# Fitting a helical minibinder to a ubiquinone methyltransferase

A binder at this site has to cover greasy methionine and leucine side chains while also satisfying the glutamines, glutamates and lysines around them. The target is an alphaproteobacterial protein annotated as 3-demethylubiquinone-9 3-methyltransferase, and the binder was a 67-residue design that met it with two helices. The structures and binding effects described here, however plausible, were computed and not measured.

Target sequence: MSDIINPCLWFDGQAEEAAHFYASLLPDSHVDAVNRAPADFPDGRKGDVLTVEFTLAGRPFVGLNGGPLFKFNEAVSFQIHCKDQEEVDRLSNALSAIPEAEQCGWVKDKFGLSWQIVPEVLLRLMKASDPGKAQRVMEAMLTMKRIDIAAIERAAEEGHSMNEAARSSMGVE

Starting binder: MSSSLSGEEGRNRREIMEIIIDMLEKLERKLKEVDDDDDDDDDERKKKRYKLLLKMNFLMQMLAVLQ

Each round mutated the binder and compared the variant with the parent sequence, the best design up to that point.

## Round 1: Ile16 to Met, Met23 to Arg, Lys55 to Phe

Ile16 rested on the target's Pro131 and Ala134, Met23 on its Met138 and Glu139, and Lys55 on its Gln103 and Leu142. With all three replaced, predicted binding got far worse, and no reliable complex emerged. A charge beside the target's Met138 may have been costly, but the mutations could not be separated.

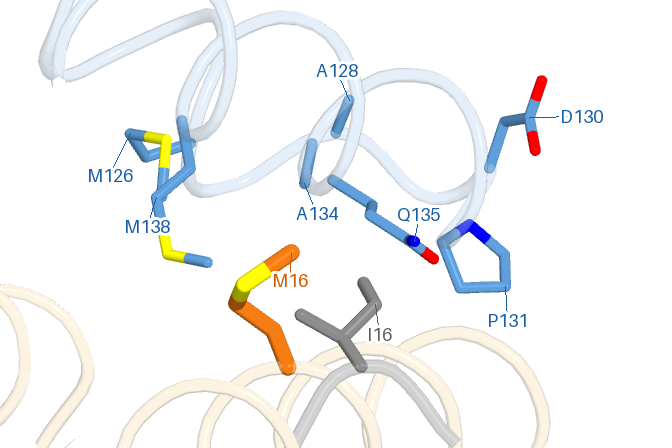
Ile16 to Met near the target's Pro131 and Ala134, with the old side chain gray, the new one orange and target residues blue. Throughout, dashed lines are the polar contacts of just the one model drawn; the description keeps to bonds found in a majority of the models.

## Round 2: Leu59 to Lys

Leu59, in the second helix, lay against the target's Leu142. Lysine here seemed to hurt predicted binding badly, leaving the binder's placement uncertain. The likely cause was trading a leucine-to-leucine contact for a charge that is expensive to remove from water.

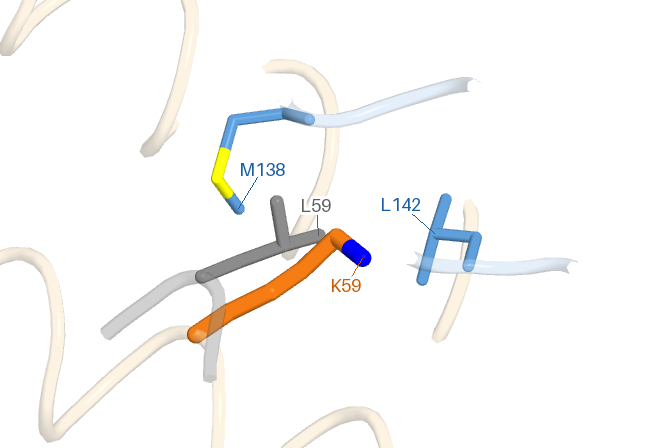
Leu59 to Lys beside the target's Met138 and Leu142.

## Round 3: Glu15 to Asp, Leu59 to Glu, Gln61 to Met

Glu15 touched the target's Pro131, Leu59 met its Leu142, and Gln61 hydrogen-bonded to its Gln79 and Gln116. When these mutations entered the parent sequence, predicted binding was greatly weakened, with no dependable pose. Another charge at 59 was one suspect, and methionine's inability to replace glutamine's hydrogen bonds was another.

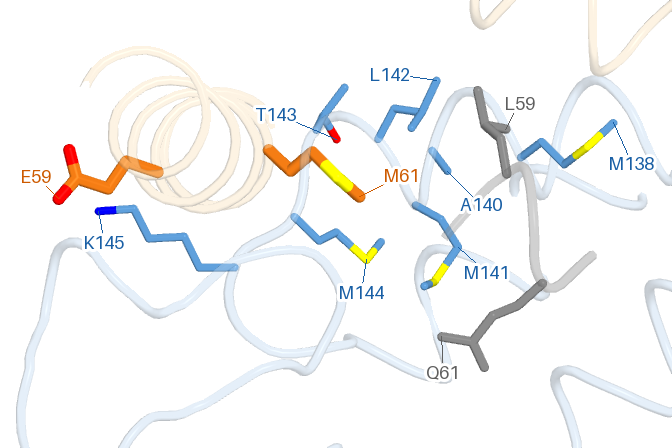
Gln61 to Met and Leu59 to Glu, laid onto the parent's pose, with the target's Met138, Met141 and Leu142.

## Round 4: Glu15 to Met, Ile16 to Met, Lys55 to Pro

Glu15 and Ile16 shared the target's Pro131, while Lys55 reached its Gln103 and Leu142. For this trio, computed binding fell sharply and the complex could not be modelled convincingly. Proline lacks the backbone hydrogen that holds a helix together, so it may have distorted the second helix.

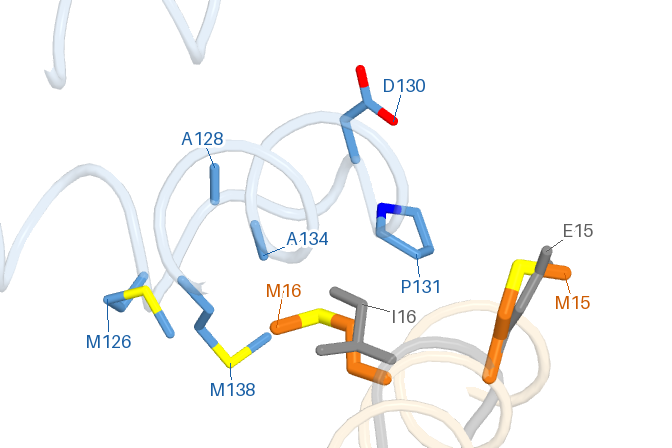
Ile16 to Met and Glu15 to Met near the target's Pro131 and Ala134.

## Round 5: Tyr50 to Lys, Lys51 to Ser, Phe58 to Leu

Tyr50 hydrogen-bonded to the target's Glu74, Lys51 sat near its like-charged Lys145, and Phe58 covered its Cys104, Met141 and Leu142. The combination appeared to hurt predicted binding. Lys50 formed a salt bridge with the target's Glu74, though close to its Lys108, and Ser51 hydrogen-bonded to its Gln103. The smaller Leu58 no longer reached the target's Leu142, and the binder's Asn12 let go of the target's Ser129. These losses perhaps outweighed the polar gains.

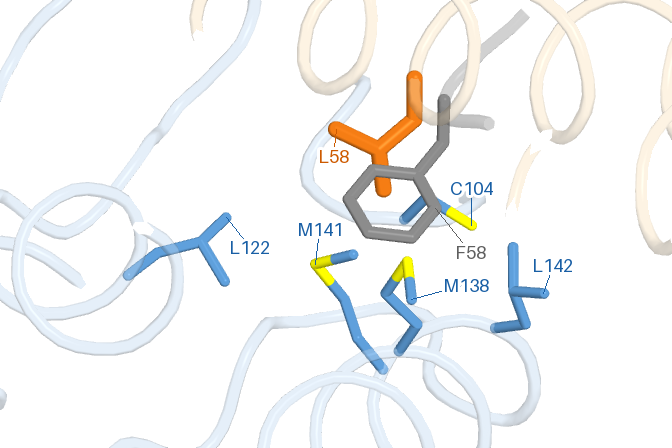
Phe58 to Leu among the target's Cys104, Met141 and Leu142.

## Round 6: Leu54 to Ile, Leu59 to Phe, Met62 to Pro

Leu54 leaned on the target's Gln103 and Trp106, Leu59 on its Leu142, and Met62 on its Met126. Once these mutations were introduced, predicted binding was much weaker and no trustworthy pose remained. Another proline inside the helix was the likeliest cause, obscuring the effects of the other two.

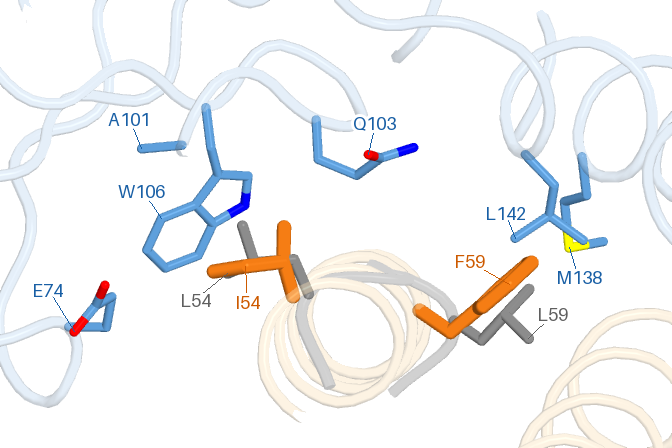
Leu54 to Ile and Leu59 to Phe with the target's Gln103, Trp106 and Leu142.

## Round 7: Ile19 to Lys, Tyr50 to Lys, Lys55 to Ile

Ile19 contacted the target's Gln135, Tyr50 its Glu74, Glu100 and Ala101, and Lys55 its Gln103 and Leu142. Here, predicted binding got far worse, without a credible complex. Lys50 had allowed a pose in round 5, so suspicion leaned toward the other mutations.

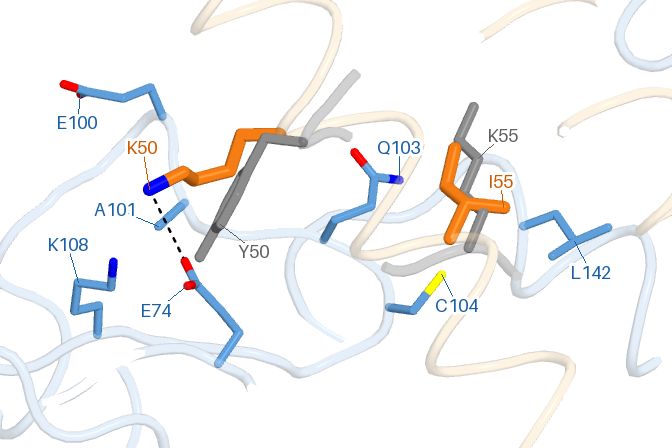
Tyr50 to Lys and Lys55 to Ile near the target's Glu74, Gln103 and Leu142.

## Round 8: Ile16 to Thr

Ile16, in the first helix, pressed against the target's Pro131 and Ala134. The smaller, more polar threonine seemed to help predicted binding. It only grazed those residues and the target's Met138, while the binder's Val65 gained contact with the target's Lys127. The binder may have settled differently, though the contacts did not clearly explain the gain. Thr16 was carried into the new parent sequence.

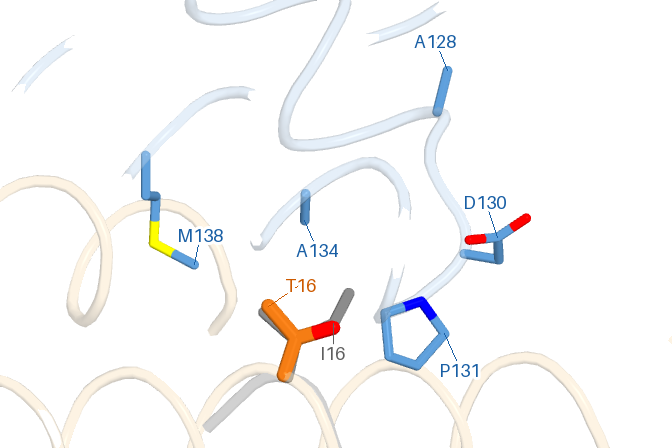
Ile16 to Thr beside the target's Pro131, Ala134 and Met138.

## Round 9: Thr16 to Tyr, Lys51 to Thr, Gln61 to Thr, Leu66 to Ile

Thr16 brushed the target's Pro131, Lys51 now touched its Gln103, Gln61 bonded to its Gln79 and Gln116, and Leu66 met its Met126. When all four were changed, predicted binding was severely weakened. Tyr16 made new hydrogen bonds to the target's backbone at Ala128 and Asp130, but Thr61 lost the glutamine bonds, Ile66 hardly reached the target's Met126, and the binder's Leu54 left the target's Trp106. Loosening the second helix probably cost more than tyrosine added.

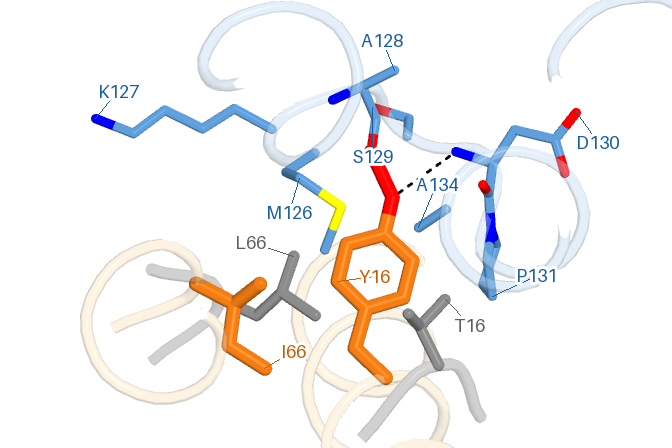
Thr16 to Tyr and Leu66 to Ile with the target's Met126, Ala128, Asp130 and Pro131.

## Round 10: Thr16 to Ile, Tyr50 to Arg, Lys55 to Gln, Gln61 to Met

Thr16 skimmed the target's surface, Tyr50 hydrogen-bonded to its Glu74 and Lys108, Lys55 lay on its Leu142, and Gln61 held its glutamine pair. With this set, computed binding got worse. Gln55 bonded to the backbone of the target's Leu142, but Arg50 touched only its Ala101, and Met61 made no hydrogen bonds. That loss and the reversal of round 8 plausibly contributed.

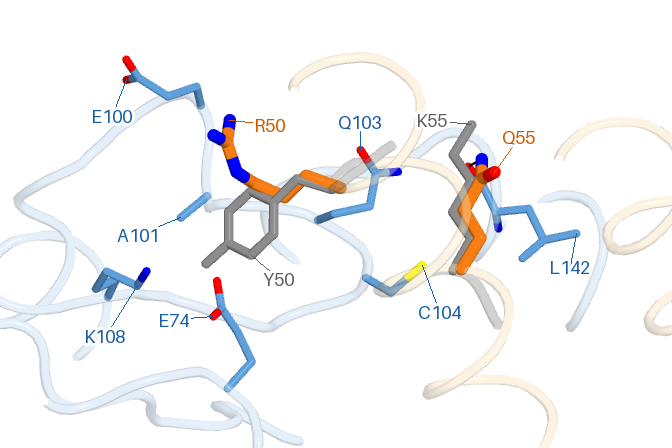
Tyr50 to Arg and Lys55 to Gln near the target's Glu74, Ala101 and Leu142.

## Round 11: Asn12 to Gln, Ile19 to Val, Leu66 to Asp

Asn12 and Ile19 both touched the target's Pro131, and Leu66 covered its Met126. These mutations looked harmful to predicted binding. Gln12 extended to the target's Ser129, but Val19 fell short of its Pro131, and Asp66 abandoned its Met126 for a faint contact with its Lys127. Reduced hydrophobic coverage was a reasonable explanation.

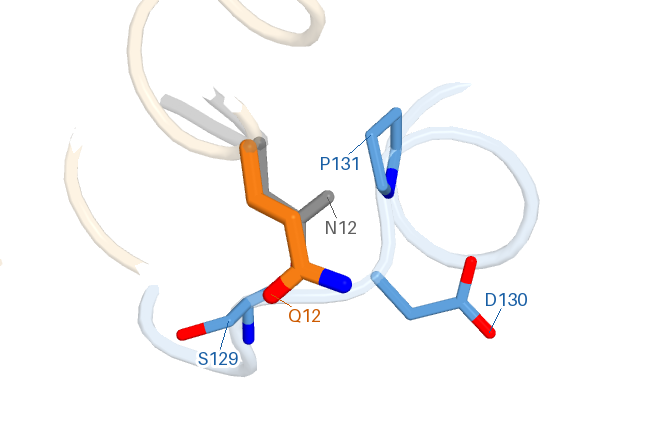
Asn12 to Gln beside the target's Ser129, Asp130 and Pro131.

## Round 12: Arg13 to His, Tyr50 to Arg, Lys55 to Gln, Val65 to Leu

Arg13 had no lasting target contact. Tyr50 bonded to the target's Glu74 and Lys108, Lys55 met its Leu142, and Val65 its Leu123 and Lys127. When these four mutations entered the parent sequence, predicted binding was improved.

His13, Arg50 and Gln55 hydrogen-bonded to the target's backbone at Lys127, Ala101 and Leu142, respectively. Arg50 also formed a salt bridge with the target's Glu74, despite its nearby Lys108, and Leu65 kept valine's partners. Arg50 and Gln55 had also appeared in round 10, so their value apparently depended on context, here including Thr16 and Gln61. All four were carried forward.

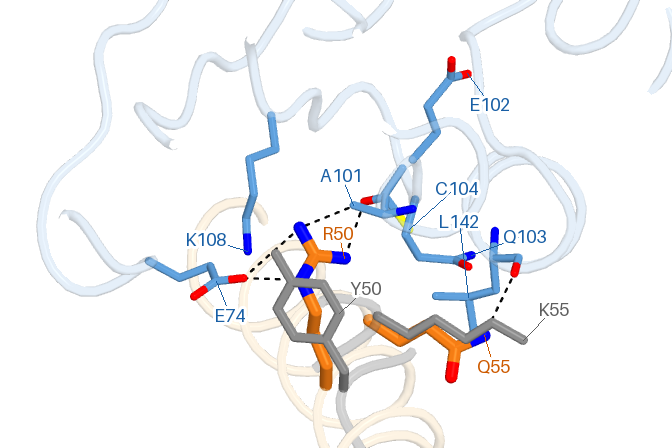
Tyr50 to Arg and Lys55 to Gln with the target's Glu74, Ala101, Lys108 and Leu142.

## Round 13: Arg50 to Lys, Leu54 to Arg, Asn57 to Leu, Gln61 to His

Arg50 paired with the target's Glu74, Leu54 and Asn57 rested on its Trp106, and Gln61 bonded to its Gln79 and Gln116. In this variant, predicted binding dropped steeply and the pose became unreliable. Too much may have changed around the target's tryptophan at once.

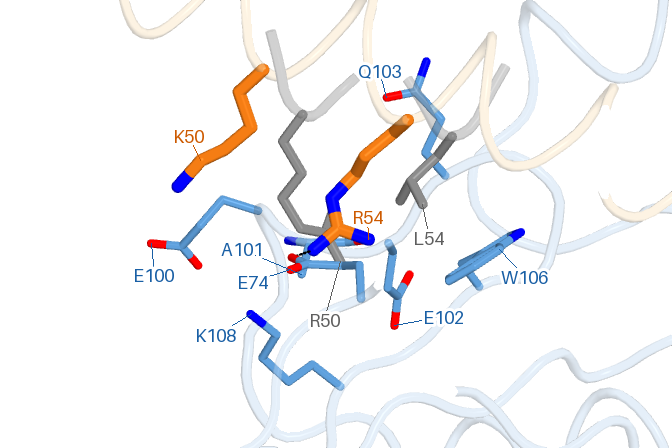
Leu54 to Arg and Arg50 to Lys near the target's Glu74, Gln103 and Trp106.

## Round 14: His13 to Tyr, Lys51 to Asp, Gln55 to Leu, Gln61 to Asn

His13 and Gln55 bonded to the target's backbone, Lys51 touched its Gln103, and Gln61 engaged its glutamine pair. Together, the replacements seemed very damaging to predicted binding, giving no convincing complex. Leucine could not supply Gln55's side-chain hydrogen bond, and asparagine may have been too short at 61.

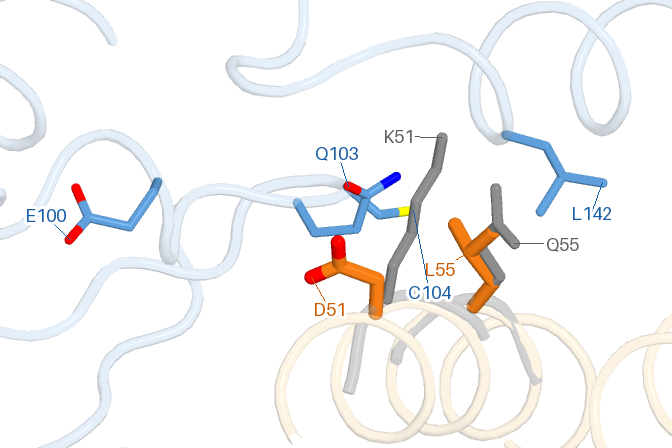
Gln55 to Leu and Lys51 to Asp near the target's Glu100, Gln103 and Leu142.

## Round 15: Lys47 to Arg, Asn57 to Asp, Met60 to His

Lys47 touched the target's Glu100, Asn57 lay against its Trp106, and Met60 had no regular partner. With these mutations introduced, predicted binding was strengthened. Asp57 added a hydrogen bond to the target's Trp106, whose ring NH suits a carboxylate, while Arg47 and His60 made no persistent target contact. The new bond was a plausible cause, but was never tested alone. All three joined the parent sequence.

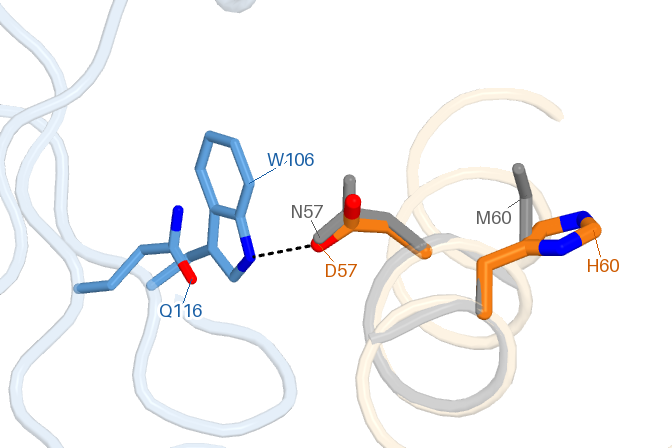
Asn57 to Asp and Met60 to His with the target's Trp106 and Gln116.

## Round 16: Glu15 to Phe, Thr16 to Gly, Arg50 to Tyr, Gln55 to Trp

Glu15 and Thr16 sat by the target's Pro131, Arg50 bridged to its Glu74, and Gln55 bonded to its Leu142 backbone. For this group, computed binding got far worse, and the binder could not be placed with confidence. Glycine may have destabilized the first helix, while the aromatics at 50 and 55 displaced polar partners of the target.

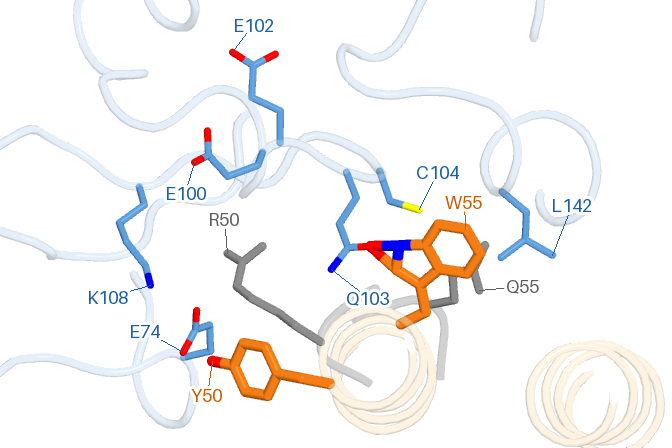
Gln55 to Trp and Arg50 to Tyr near the target's Glu74, Gln103 and Leu142.

## Round 17: Gln61 to Arg

Gln61 still hydrogen-bonded to the target's Gln79 and Gln116. Arginine appeared to hurt predicted binding. It lost those bonds and only brushed both residues and the target's Trp106. Glutamine's length and its ability to both donate and accept probably mattered, consistent with the poorer showing of every variant that replaced it.

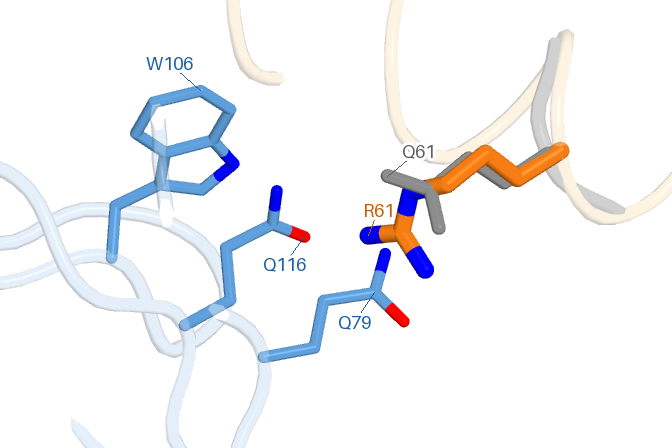
Gln61 to Arg among the target's Gln79, Trp106 and Gln116.

## What this target wants from a binder

The best design came from round 15. It combined the mutations of rounds 8, 12 and 15, had a confidently modelled interface, and was predicted to bind far better than the start.

Final binder: MSSSLSGEEGRNHRETMEIIIDMLEKLERKLKEVDDDDDDDDDERKRKRRKLLLQMDFLHQMLALLQ

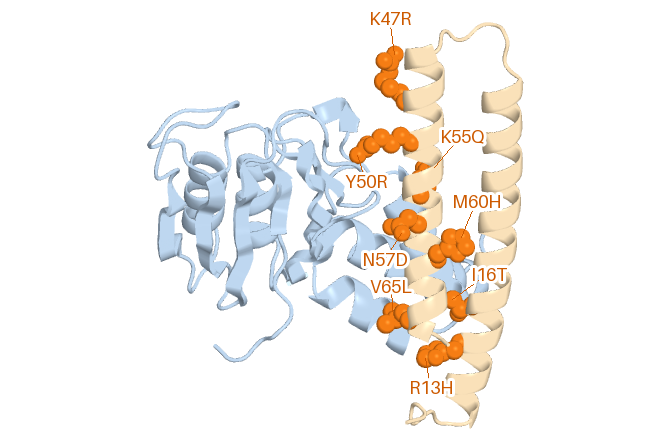
The final complex, with the target pale blue, the binder pale orange and side chains that differ from the start as orange spheres.

The predictions favored a hydrophobic center, with the binder's Ile20, Met23, Phe58 and Leu59 over the target's Met138 and Leu142 patch, and its Met62, Leu65 and Leu66 over the target's Leu123 and Met126. The binder's Ile19 covered the target's Pro131, and its Leu54 met the target's Trp106.

Around that center, they favored well-matched polar side chains: glutamine at 61 for the target's Gln79 and Gln116, and a modest threonine at 16. Support came only in combination for arginine at 50 facing the target's Glu74, aspartate at 57 facing its Trp106, and histidine at 13 and glutamine at 55 reaching its backbone.

The predictions argued most directly against lysine at 59 and arginine at 61. Less directly, they disfavored prolines within the second helix and smaller or charged replacements for the hydrophobic contacts. New hydrogen bonds did not rescue variants that gave up established contacts elsewhere.